Designing a nanobody against ribosomal protein uL29

We begin with a lysine on a helix of uL29, a protein of the large ribosomal subunit, here from an FCB group bacterium. Flanked by arginines, this lysine sits in a strongly positive patch, and all three CDR loops of our starting nanobody converge on it.

The target: MKPHEIRELSDEEIRKRIQELKENLANLKFQAAIGGQVQNPVQVRYIRKDIARMKTILRIRELQAKQPSKSIEESKQ

The starting nanobody: EVQLLESGGGLVQPGGSLRLSCAASGRTSYIVSMAWFRQAPGKERELVSEIFDDGEIDYADSVKGRFTISRDNSKNTLYLQMNSLKPEDTAVYYCNAEVMRDYDPYEYWGQGTLVTVSS

Structure prediction before any mutation:
């Protein structure tokens, strides 16, 4: 999912999407375990990346809600 | 801007061990993942191991059981413990990080550190 598409989602929609991606990942891992091989290792990496990016966005939104004036000056981190 | 600085490479005999470090500095507030890649002469760069912000870890099959990735979040430092080294592990090892700034992911690479496994 692209960053501008995620920007339009609510926090709850993002959390739901993370859960769906985790379930998809768990199913891919299970299929690999019973068949002895991961169908597509690149696909697994993309899913993990998407989950990690969405979690990071939730954290950014949380910090912005606490300090909205400071989030404009993020270059000072 | 994020800077990645690798260290710990060198010459080692088969069966030996090395520990690589990668120090991340700069705007590192929202690291999505960090990874080690390697490139042997005449081969494409390949993923060795990756650690994600949620603590999930992946290893290439060729290094499972011999290599251990870890991260010290307090120092933004990535480690790769390489045990039972083989000549096939000879490569330039690169540190990689993905960092979110706002909603955009940015990818950063180190310059690499050479690991040579030879008798």
């Amino acid at each position: 999912m692209k960053p501008h598409e995620i920007r339009e989602l609510s926090d709850e929609e993002i959390r739901k999407r993370i859960q769906e991606l985790k379930e998809n990942l768990a199913n891919l891992k299970f299929q690999a375990a019973i068949g002895g091989q991961v169908q597509n290792p690149v696909q697994v990496r993309y899913i993990r990346k998407d989950i990690a990016r969405m979690k990071t966005i939730l954290r950014i939104r949380e910090l912005q809600a606490k300090q909205p004036s400071k989030s404009i000056e993020e270059s000072k981190q | 801007e994020v800077q990645l600085l690798e260290s710990g490479g060198g010459l080692v005999q088969p069966g030996g061990s090395l520990r690589l470090s990668c120090a991340a500095s700069g705007r590192t507030s929202y690291i999505v993942s960090m990874a080690w890649f390697r490139q042997a002469p005449g081969k494409e760069r390949e993923l060795v191991s990756e650690i994600f912000d949620d603590g999930e870890i992946d290893y290439a099959d060729s290094v499972k059981g011999r290599f251990t990735i870890s991260r010290d979040n307090s120092k933004n430092t990535l480690y790769l413990q390489m045990n039972s080294l083989k000549p096939e592990d000879t490569a330039v090892y690169y540190c990689n990080a993905e960092v979110m700034r706002d909603y955009d992911p940015y990818e950063y690479w180190g310059q690499g550190t050479l690991v040579t496994v030879s008798s």

Numbering runs sequentially along each chain, with no antibody scheme. Every structure and outcome here is computed, so each verdict reflects a predicted interface and no laboratory measurement.

That lysine is the target's Lys49, met by the binder's Ser33, Glu50, Phe52 and Glu98. Beside it, the binder's Glu56 and Asp58 pair with Arg48. Further along the helix, the binder's Val32, Met100 and Tyr30 cover a less charged stretch from Ala52 to Leu63. Mutations are always in the binder, and the running best is initially the starting design.

1. We start with Tyr30His, Val32Ala and Glu98Trp. The predicted outcome is a large loss of affinity. Originally, Tyr30 lies against the target's Ile60 and Leu63, Val32 against Ala52, Arg53 and Thr56, and Glu98 forms salt bridges with Lys49 and Arg53. The variant cannot be placed reliably. Less nonpolar surface and a missing negative charge could each contribute.

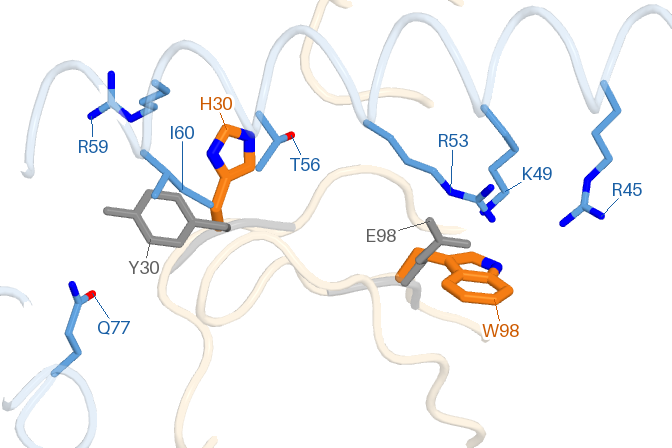
Tyr30His and Glu98Trp on the earlier pose, near Lys49, Arg53 and Ile60, with old side chains gray, new ones orange and target residues blue. Dashes in these pictures mark polar contacts in a single prediction; the discussion ignores those that don't recur across predictions.

2. Introduced together, Asp54Gln, Glu98Trp and Asp104Trp give a predicted affinity that is compromised. Asp54 had paired with the target's Lys55, Glu98 with Lys49 and Arg53, and Asp104 had just grazed Pro3. Again the binding geometry is uncertain. Stripping acids from a binder that faces a basic surface is a plausible cause, though we cannot single out one mutation.

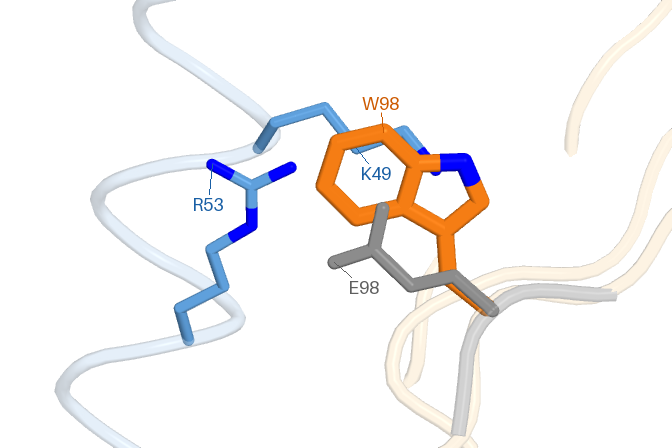
Glu98Trp overlaid on the earlier pose, beside the target's Lys49 and Arg53.

3. Asp53His leaves the nanobody an about equally good binder in the prediction. This CDR2 aspartate has no lasting contact with the target, and histidine only brushes Lys55 and Thr56. Elsewhere, the binder's Asp102 gains a salt bridge to Arg7. This particular acid appears dispensable, but replacing it brings no clear benefit, so we keep the starting design.

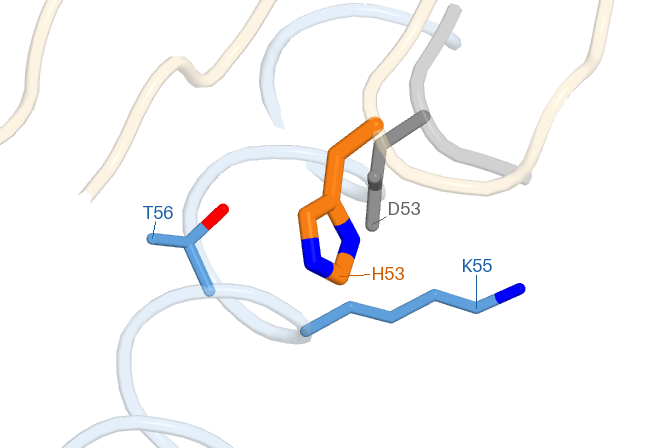
Asp53His with the target's Lys55 and Thr56.

4. Glu50Gln against the running best, in predicted binding: a large advantage to the running best. Glu50, in CDR2, forms salt bridges with the target's Arg45 and Lys49, and with glutamine no dependable complex emerges. This is an informative comparison, because glutamine retains the size and much of the hydrogen bonding ability. We can infer that the charge itself matters.

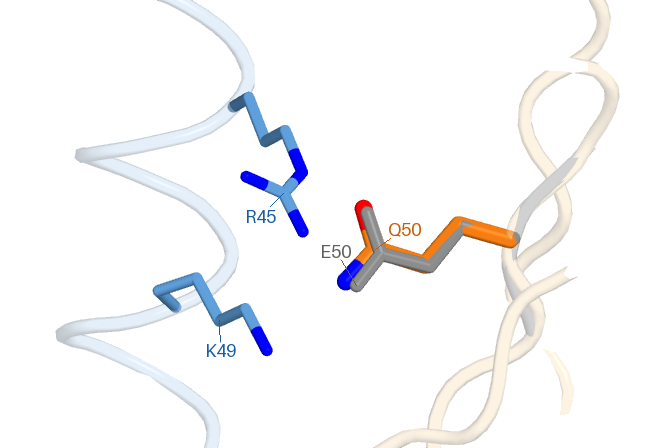
Glu50Gln overlaid on the earlier pose, beside the target's Arg45 and Lys49.

5. Next come Ser33Ala and Phe52Val, and the prediction is a loss of affinity. Ser33 hydrogen bonds to the target's Lys49, whereas alanine, lacking the hydroxyl, hardly reaches it. Phe52 spreads across Arg48, Lys49 and Ala52, whereas valine meets only Arg48. An aromatic face suits the long hydrocarbon stems of basic residues, but either mutation could account for the loss.

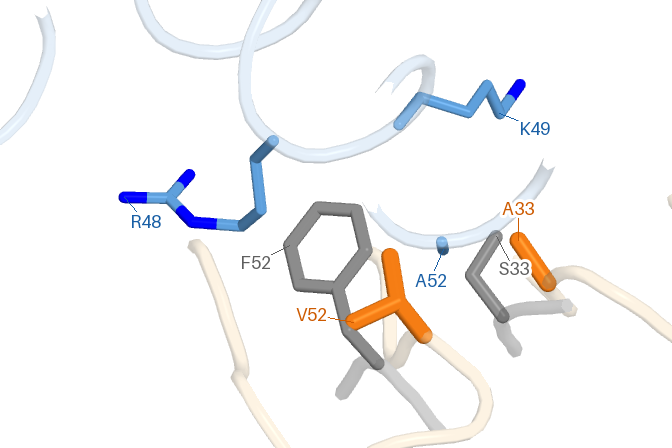
Phe52Val and Ser33Ala with the target's Arg48, Lys49 and Ala52.

6. With Ser29Tyr and Phe52Gln, the modelled affinity is compromised. Position 29 stays clear of the target with either side chain. Gln52 touches Ala52 and hydrogen bonds to the backbone of Arg48, but gives up the ring's contact with Lys49. The binder's Asp58 loses its salt bridge to Arg48, and Asp54 its packing against Lys55. The new polar contacts, including a backbone hydrogen bond between Asp102 and the target's Arg7, apparently fail to compensate.

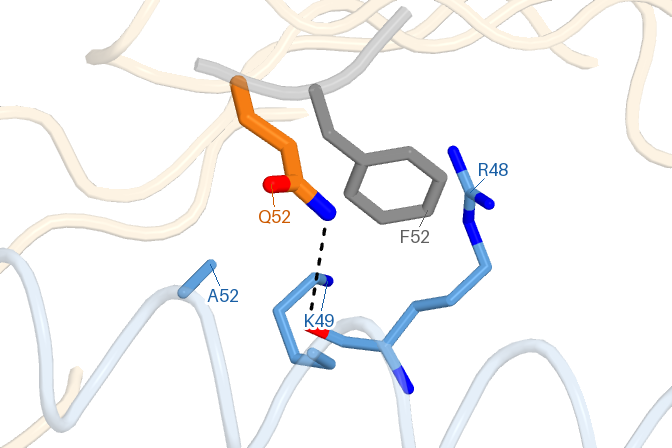
Phe52Gln with the target's Arg48, Lys49 and Ala52.

7. Glu50Trp and Glu56Tyr leave the nanobody a much weaker binder, as computed. The glutamates had paired with the target's Arg45 and Lys49, and with Arg48, respectively. With rings in their place, the model finds no convincing arrangement. Since neutralizing Glu50 alone is already so costly, we learn little about Glu56.

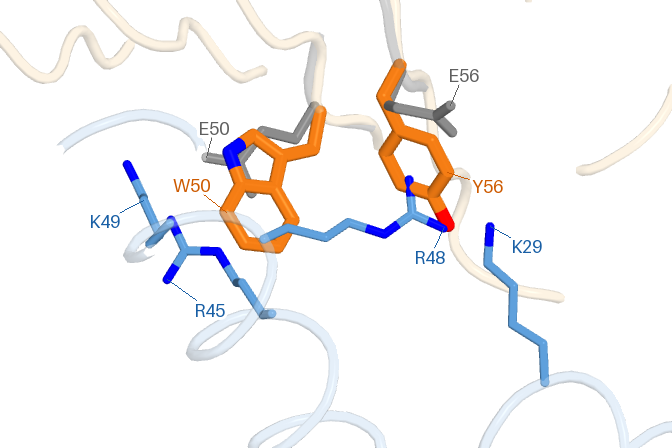
Glu50Trp and Glu56Tyr overlaid on the earlier pose, near the target's Arg45, Arg48 and Lys49.

8. Set Arg27Thr, Val32Leu and Tyr103Phe against the running best, and predicted binding favors the running best. Thr27 drops a faint contact with the target's Glu74 and Ser75, while Leu32 keeps valine's partners. Phe103 still rests against Arg7 and Ile57, adding Ile60 and a backbone hydrogen bond to Arg7, but it has no hydroxyl for Arg61. The binder's Met100 also slips off Ile57, and Asp54 packs less against Lys55. The missing hydroxyl and the bulkier leucine are both suspects.

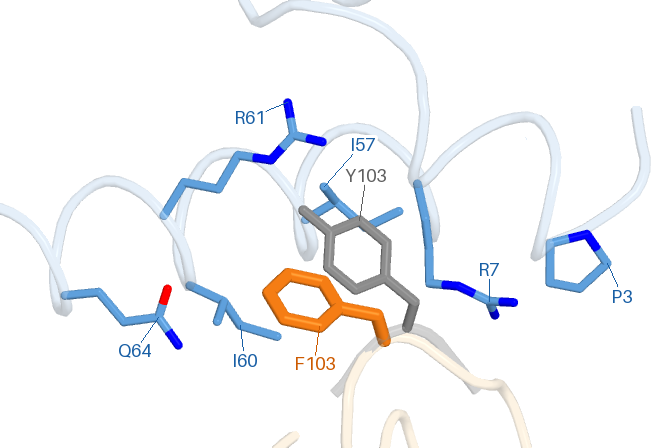
Tyr103Phe among the target's Arg7, Ile57, Ile60 and Arg61.

9. For Phe52Arg with Tyr103Ile, the predicted outcome is a large loss of affinity. Phe52 had covered the target's Arg48, Lys49 and Ala52, and Tyr103 had linked Arg7, Ile57 and Arg61. We have no trustworthy pose for the variant. Arginine probably meets repulsion from its basic neighbors, and isoleucine offers neither tyrosine's reach nor its hydroxyl.

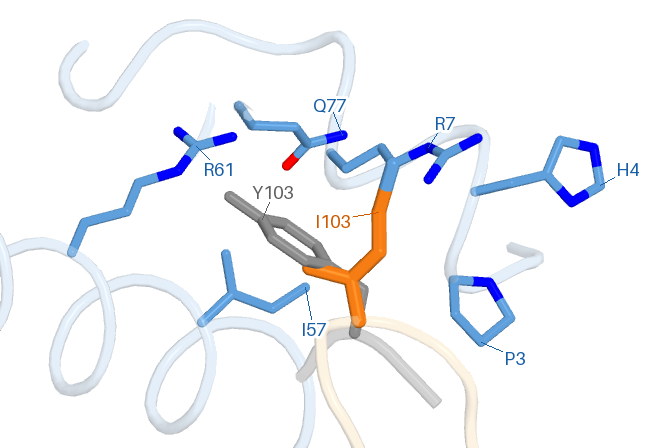
Tyr103Ile with the target's Arg7, Ile57 and Arg61.

10. Introducing Glu56Ile, Asp58Tyr and Met100Phe compromises the predicted affinity. The salt bridges to the target's Arg48 disappear, and the nanobody docks differently. Ile56 has no stable partner, Tyr58 meets the target's Phe30, and Phe100 lies against Arg48, Ile51, Ala52 and Lys55, where methionine had met Thr56 and Ile57. The acids may have been helping to set the orientation.

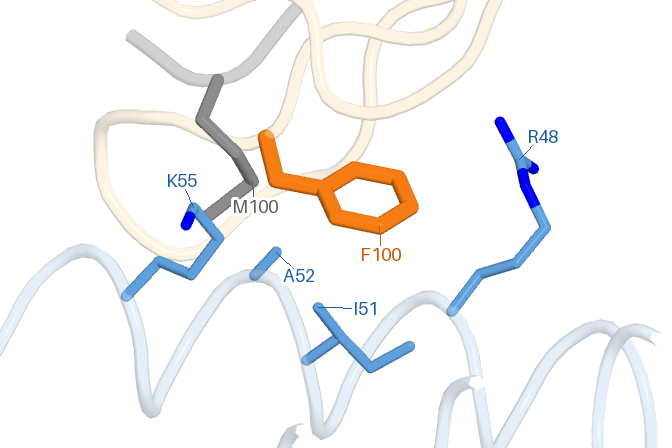
Met100Phe, with the old binder laid onto the new pose, near the target's Arg48, Ile51, Ala52 and Lys55.

11. Val32Lys and Pro105Gly leave us with a much weaker predicted binder. Val32 had nestled against the target's Ala52, Arg53 and Thr56, while Pro105 had skimmed Pro3 and Arg53. The variant's placement is unresolved. Lysine brings a long, positive side chain to a basic surface, and glycine may loosen CDR3, so either could be responsible.

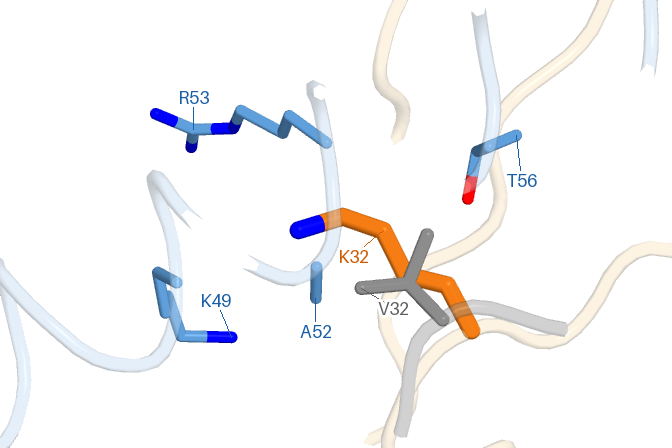
Val32Lys with the target's Lys49, Ala52, Arg53 and Thr56.

12. Tyr30Phe, Asp53His and Pro105Leu against the running best: the predicted binding advantage goes to the variant. Phe30 keeps the target's Ile60 and Leu63 and adds Ile72 and Glu73. His53 settles against Lys55, and Leu105 fits against Pro3 and Arg53, which proline scarcely reached. The binder's Ser29 hydrogen bonds to the Glu73 backbone, and Asp102 engages Arg7. Since Asp53His alone was neutral, the gain may come from fuller nonpolar packing at 30 or 105, or from the combination. All three carry forward.

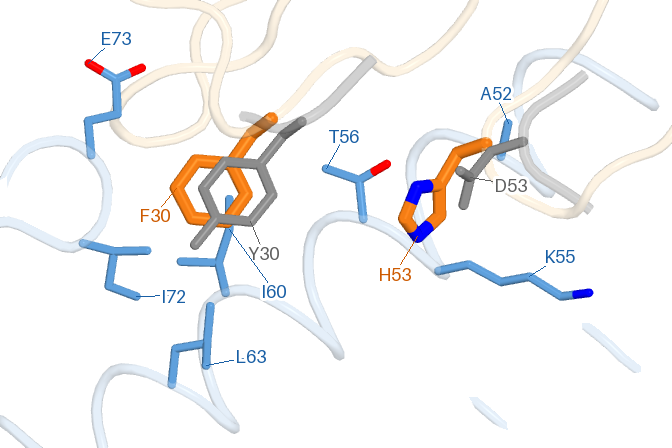
Tyr30Phe and Asp53His with the target's Lys55, Ile60, Leu63, Ile72 and Glu73.

13. Now take Val32Leu and Arg101Tyr, for which we get a large predicted loss of affinity. Leucine retains the target's Ala52, Arg53 and Thr56, and position 101 stays unengaged. Around them, contacts shuffle: the binder's Phe30 trades Ile72 for Thr56, His53 replaces Phe52 against Ala52, and Ser29 releases Glu73. Leucine may crowd the helix, consistent with variant 8, but these shifts hardly explain so large a drop.

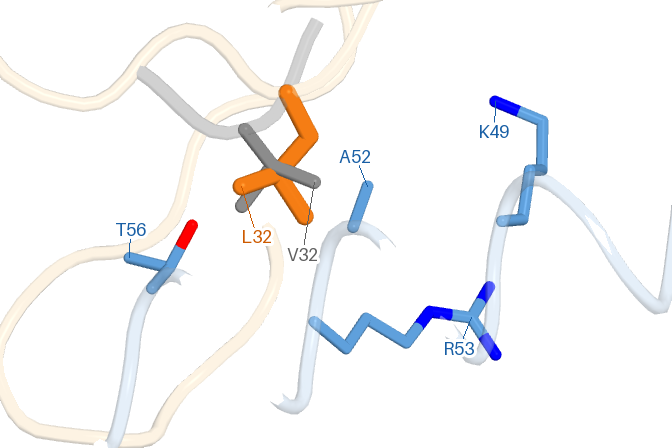
Val32Leu with the target's Lys49, Ala52, Arg53 and Thr56.

14. With Ser33Asn and Leu105Met introduced, the expected affinity is compromised. Asn33 still hydrogen bonds to the target's Lys49, and Met105 still covers Pro3 and Arg53. But look at the neighbors. The binder's Glu50 loses its salt bridge to Lys49 and, along with Leu47, leans against Arg45. His53 leaves Lys55, and Ser29 leaves Glu73. The larger asparagine may disturb the arrangement around Lys49.

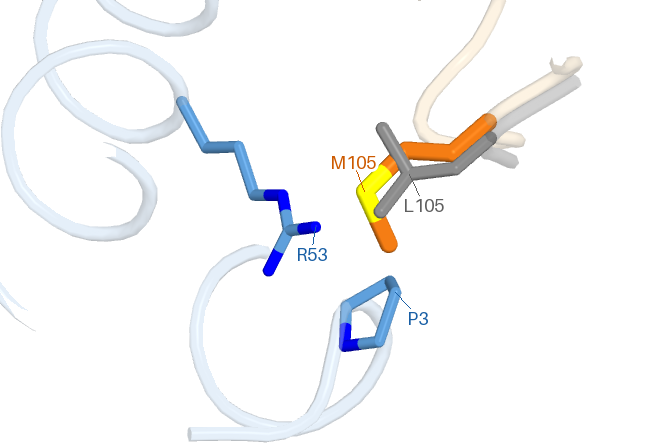
Leu105Met with the target's Pro3 and Arg53.

15. Thr28Ile and Asp104Gln leave the nanobody a stronger binder in the prediction. Neither old side chain holds the target steadily in the running best. Ile28 does not either, Gln104 merely grazes Pro3, and the binder's Ser29 loses its hydrogen bond to Glu73. The contacts do not explain this gain. Both mutations carry forward.

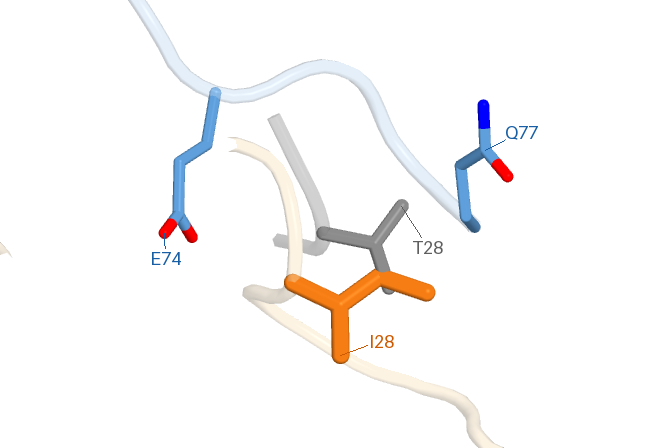
Thr28Ile with the target's Glu74 and Gln77.

16. Comparing Ser33Asn plus Arg101Lys with the running best, the computed advantage in binding lies with the running best. Position 101 remains out of contact, and Asn33 only brushes the target's Arg45 and Lys49, without serine's hydrogen bond. The binder's Glu98 no longer packs against Lys49, and Glu50 again loses its salt bridge there while leaning on Arg45. That repetition points toward asparagine, although it is never tested alone.

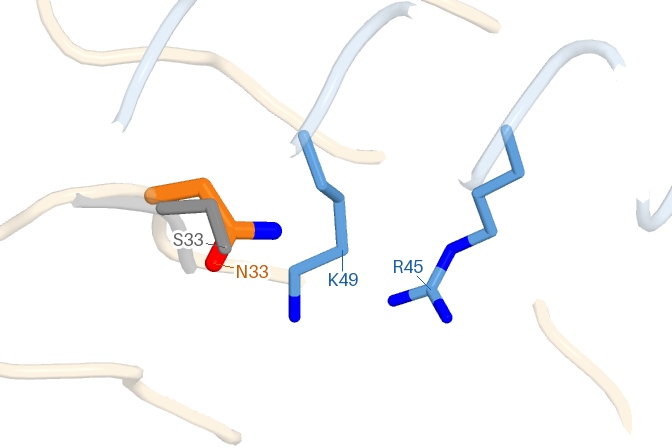
Ser33Asn with the target's Arg45 and Lys49.

17. For Asp54Pro, the predicted outcome is a gain of affinity. Proline gives up aspartate's salt bridge with the target's Lys55 but still rests against that residue, and the binder's His53 now reaches Thr56 too. Proline restricts the backbone, so it may hold CDR2 in a shape that fits the helix. Evidently this salt bridge is expendable, and the mutation carries forward.

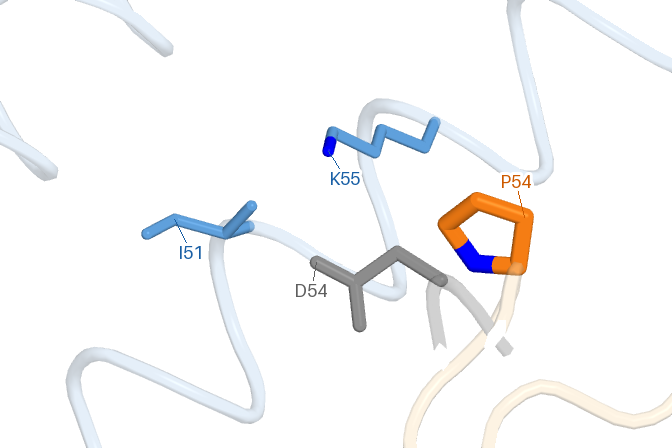
Asp54Pro with the target's Ile51 and Lys55.

18. Introduced alone, Asp58Ser gives a predicted affinity that is severely compromised. Asp58 both lies against the target's Arg48 and forms a salt bridge with it. With the shorter, neutral serine, the complex cannot be modelled with confidence, even though Glu56 remains. Asp58 appears to be an anchor, which also fits variant 10.

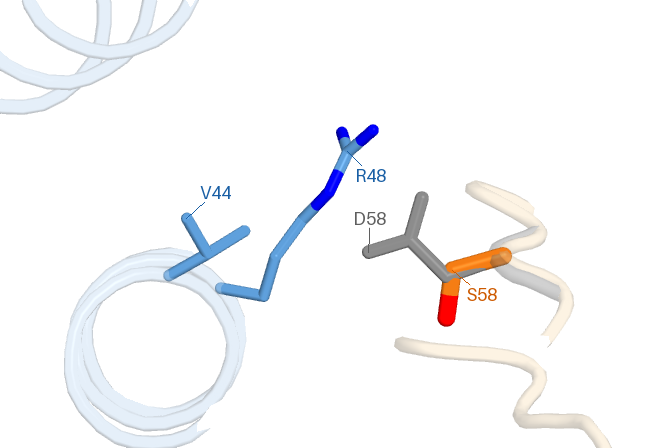
Asp58Ser overlaid on the earlier pose, beside the target's Val44 and Arg48.

The best design overall is therefore variant 17, carrying Thr28Ile, Tyr30Phe, Asp53His, Asp54Pro, Asp104Gln and Pro105Leu. It is predicted to bind far better than the start, with a confidently modelled interface.

Its sequence: EVQLLESGGGLVQPGGSLRLSCAASGRISFIVSMAWFRQAPGKERELVSEIFHPGEIDYADSVKGRFTISRDNSKNTLYLQMNSLKPEDTAVYYCNAEVMRDYQLYEYWGQGTLVTVSS

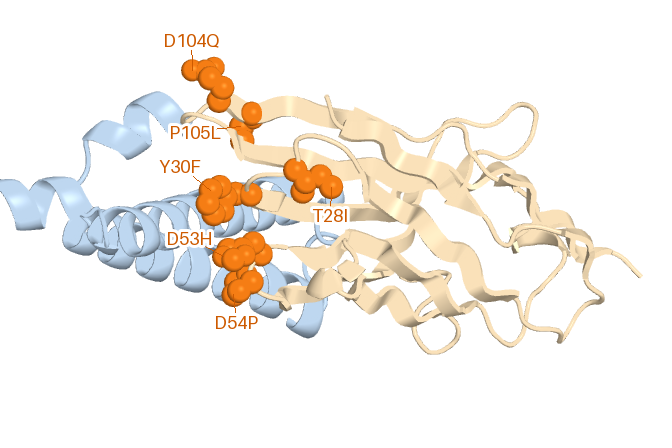
The final complex, with the target pale blue, the binder pale orange and side chains that differ from the start as orange spheres.

So what does this target want? The predictions favor acids facing its Arg45, Arg48, Lys49 and Arg53. The evidence is clearest for the binder's Glu50 and Asp58, while Glu56 and Glu98 are changed only alongside other residues. Around Lys49, the favored designs keep a small hydroxyl at binder position 33 and an aromatic ring at 52.

Further along, the predictions favor nonpolar packing: a compact Val32 against the target's Ala52, Arg53 and Thr56, Phe30 over Ile60 and Leu63, Met100 across Thr56, Ile57 and Ile60, and Leu105 against Pro3 and Arg53. Tyr103 adds a ring against Arg7 and a hydrogen bond to Arg61. Most of these preferences come from combined mutations and remain tentative.

The predictions argue against neutralizing the central acids and, less directly, against enlarging positions 32 and 33 or putting positive charge at 32 or 52. Yet not every basic residue needs an acidic partner: opposite the target's Lys55, they favor proline over aspartate.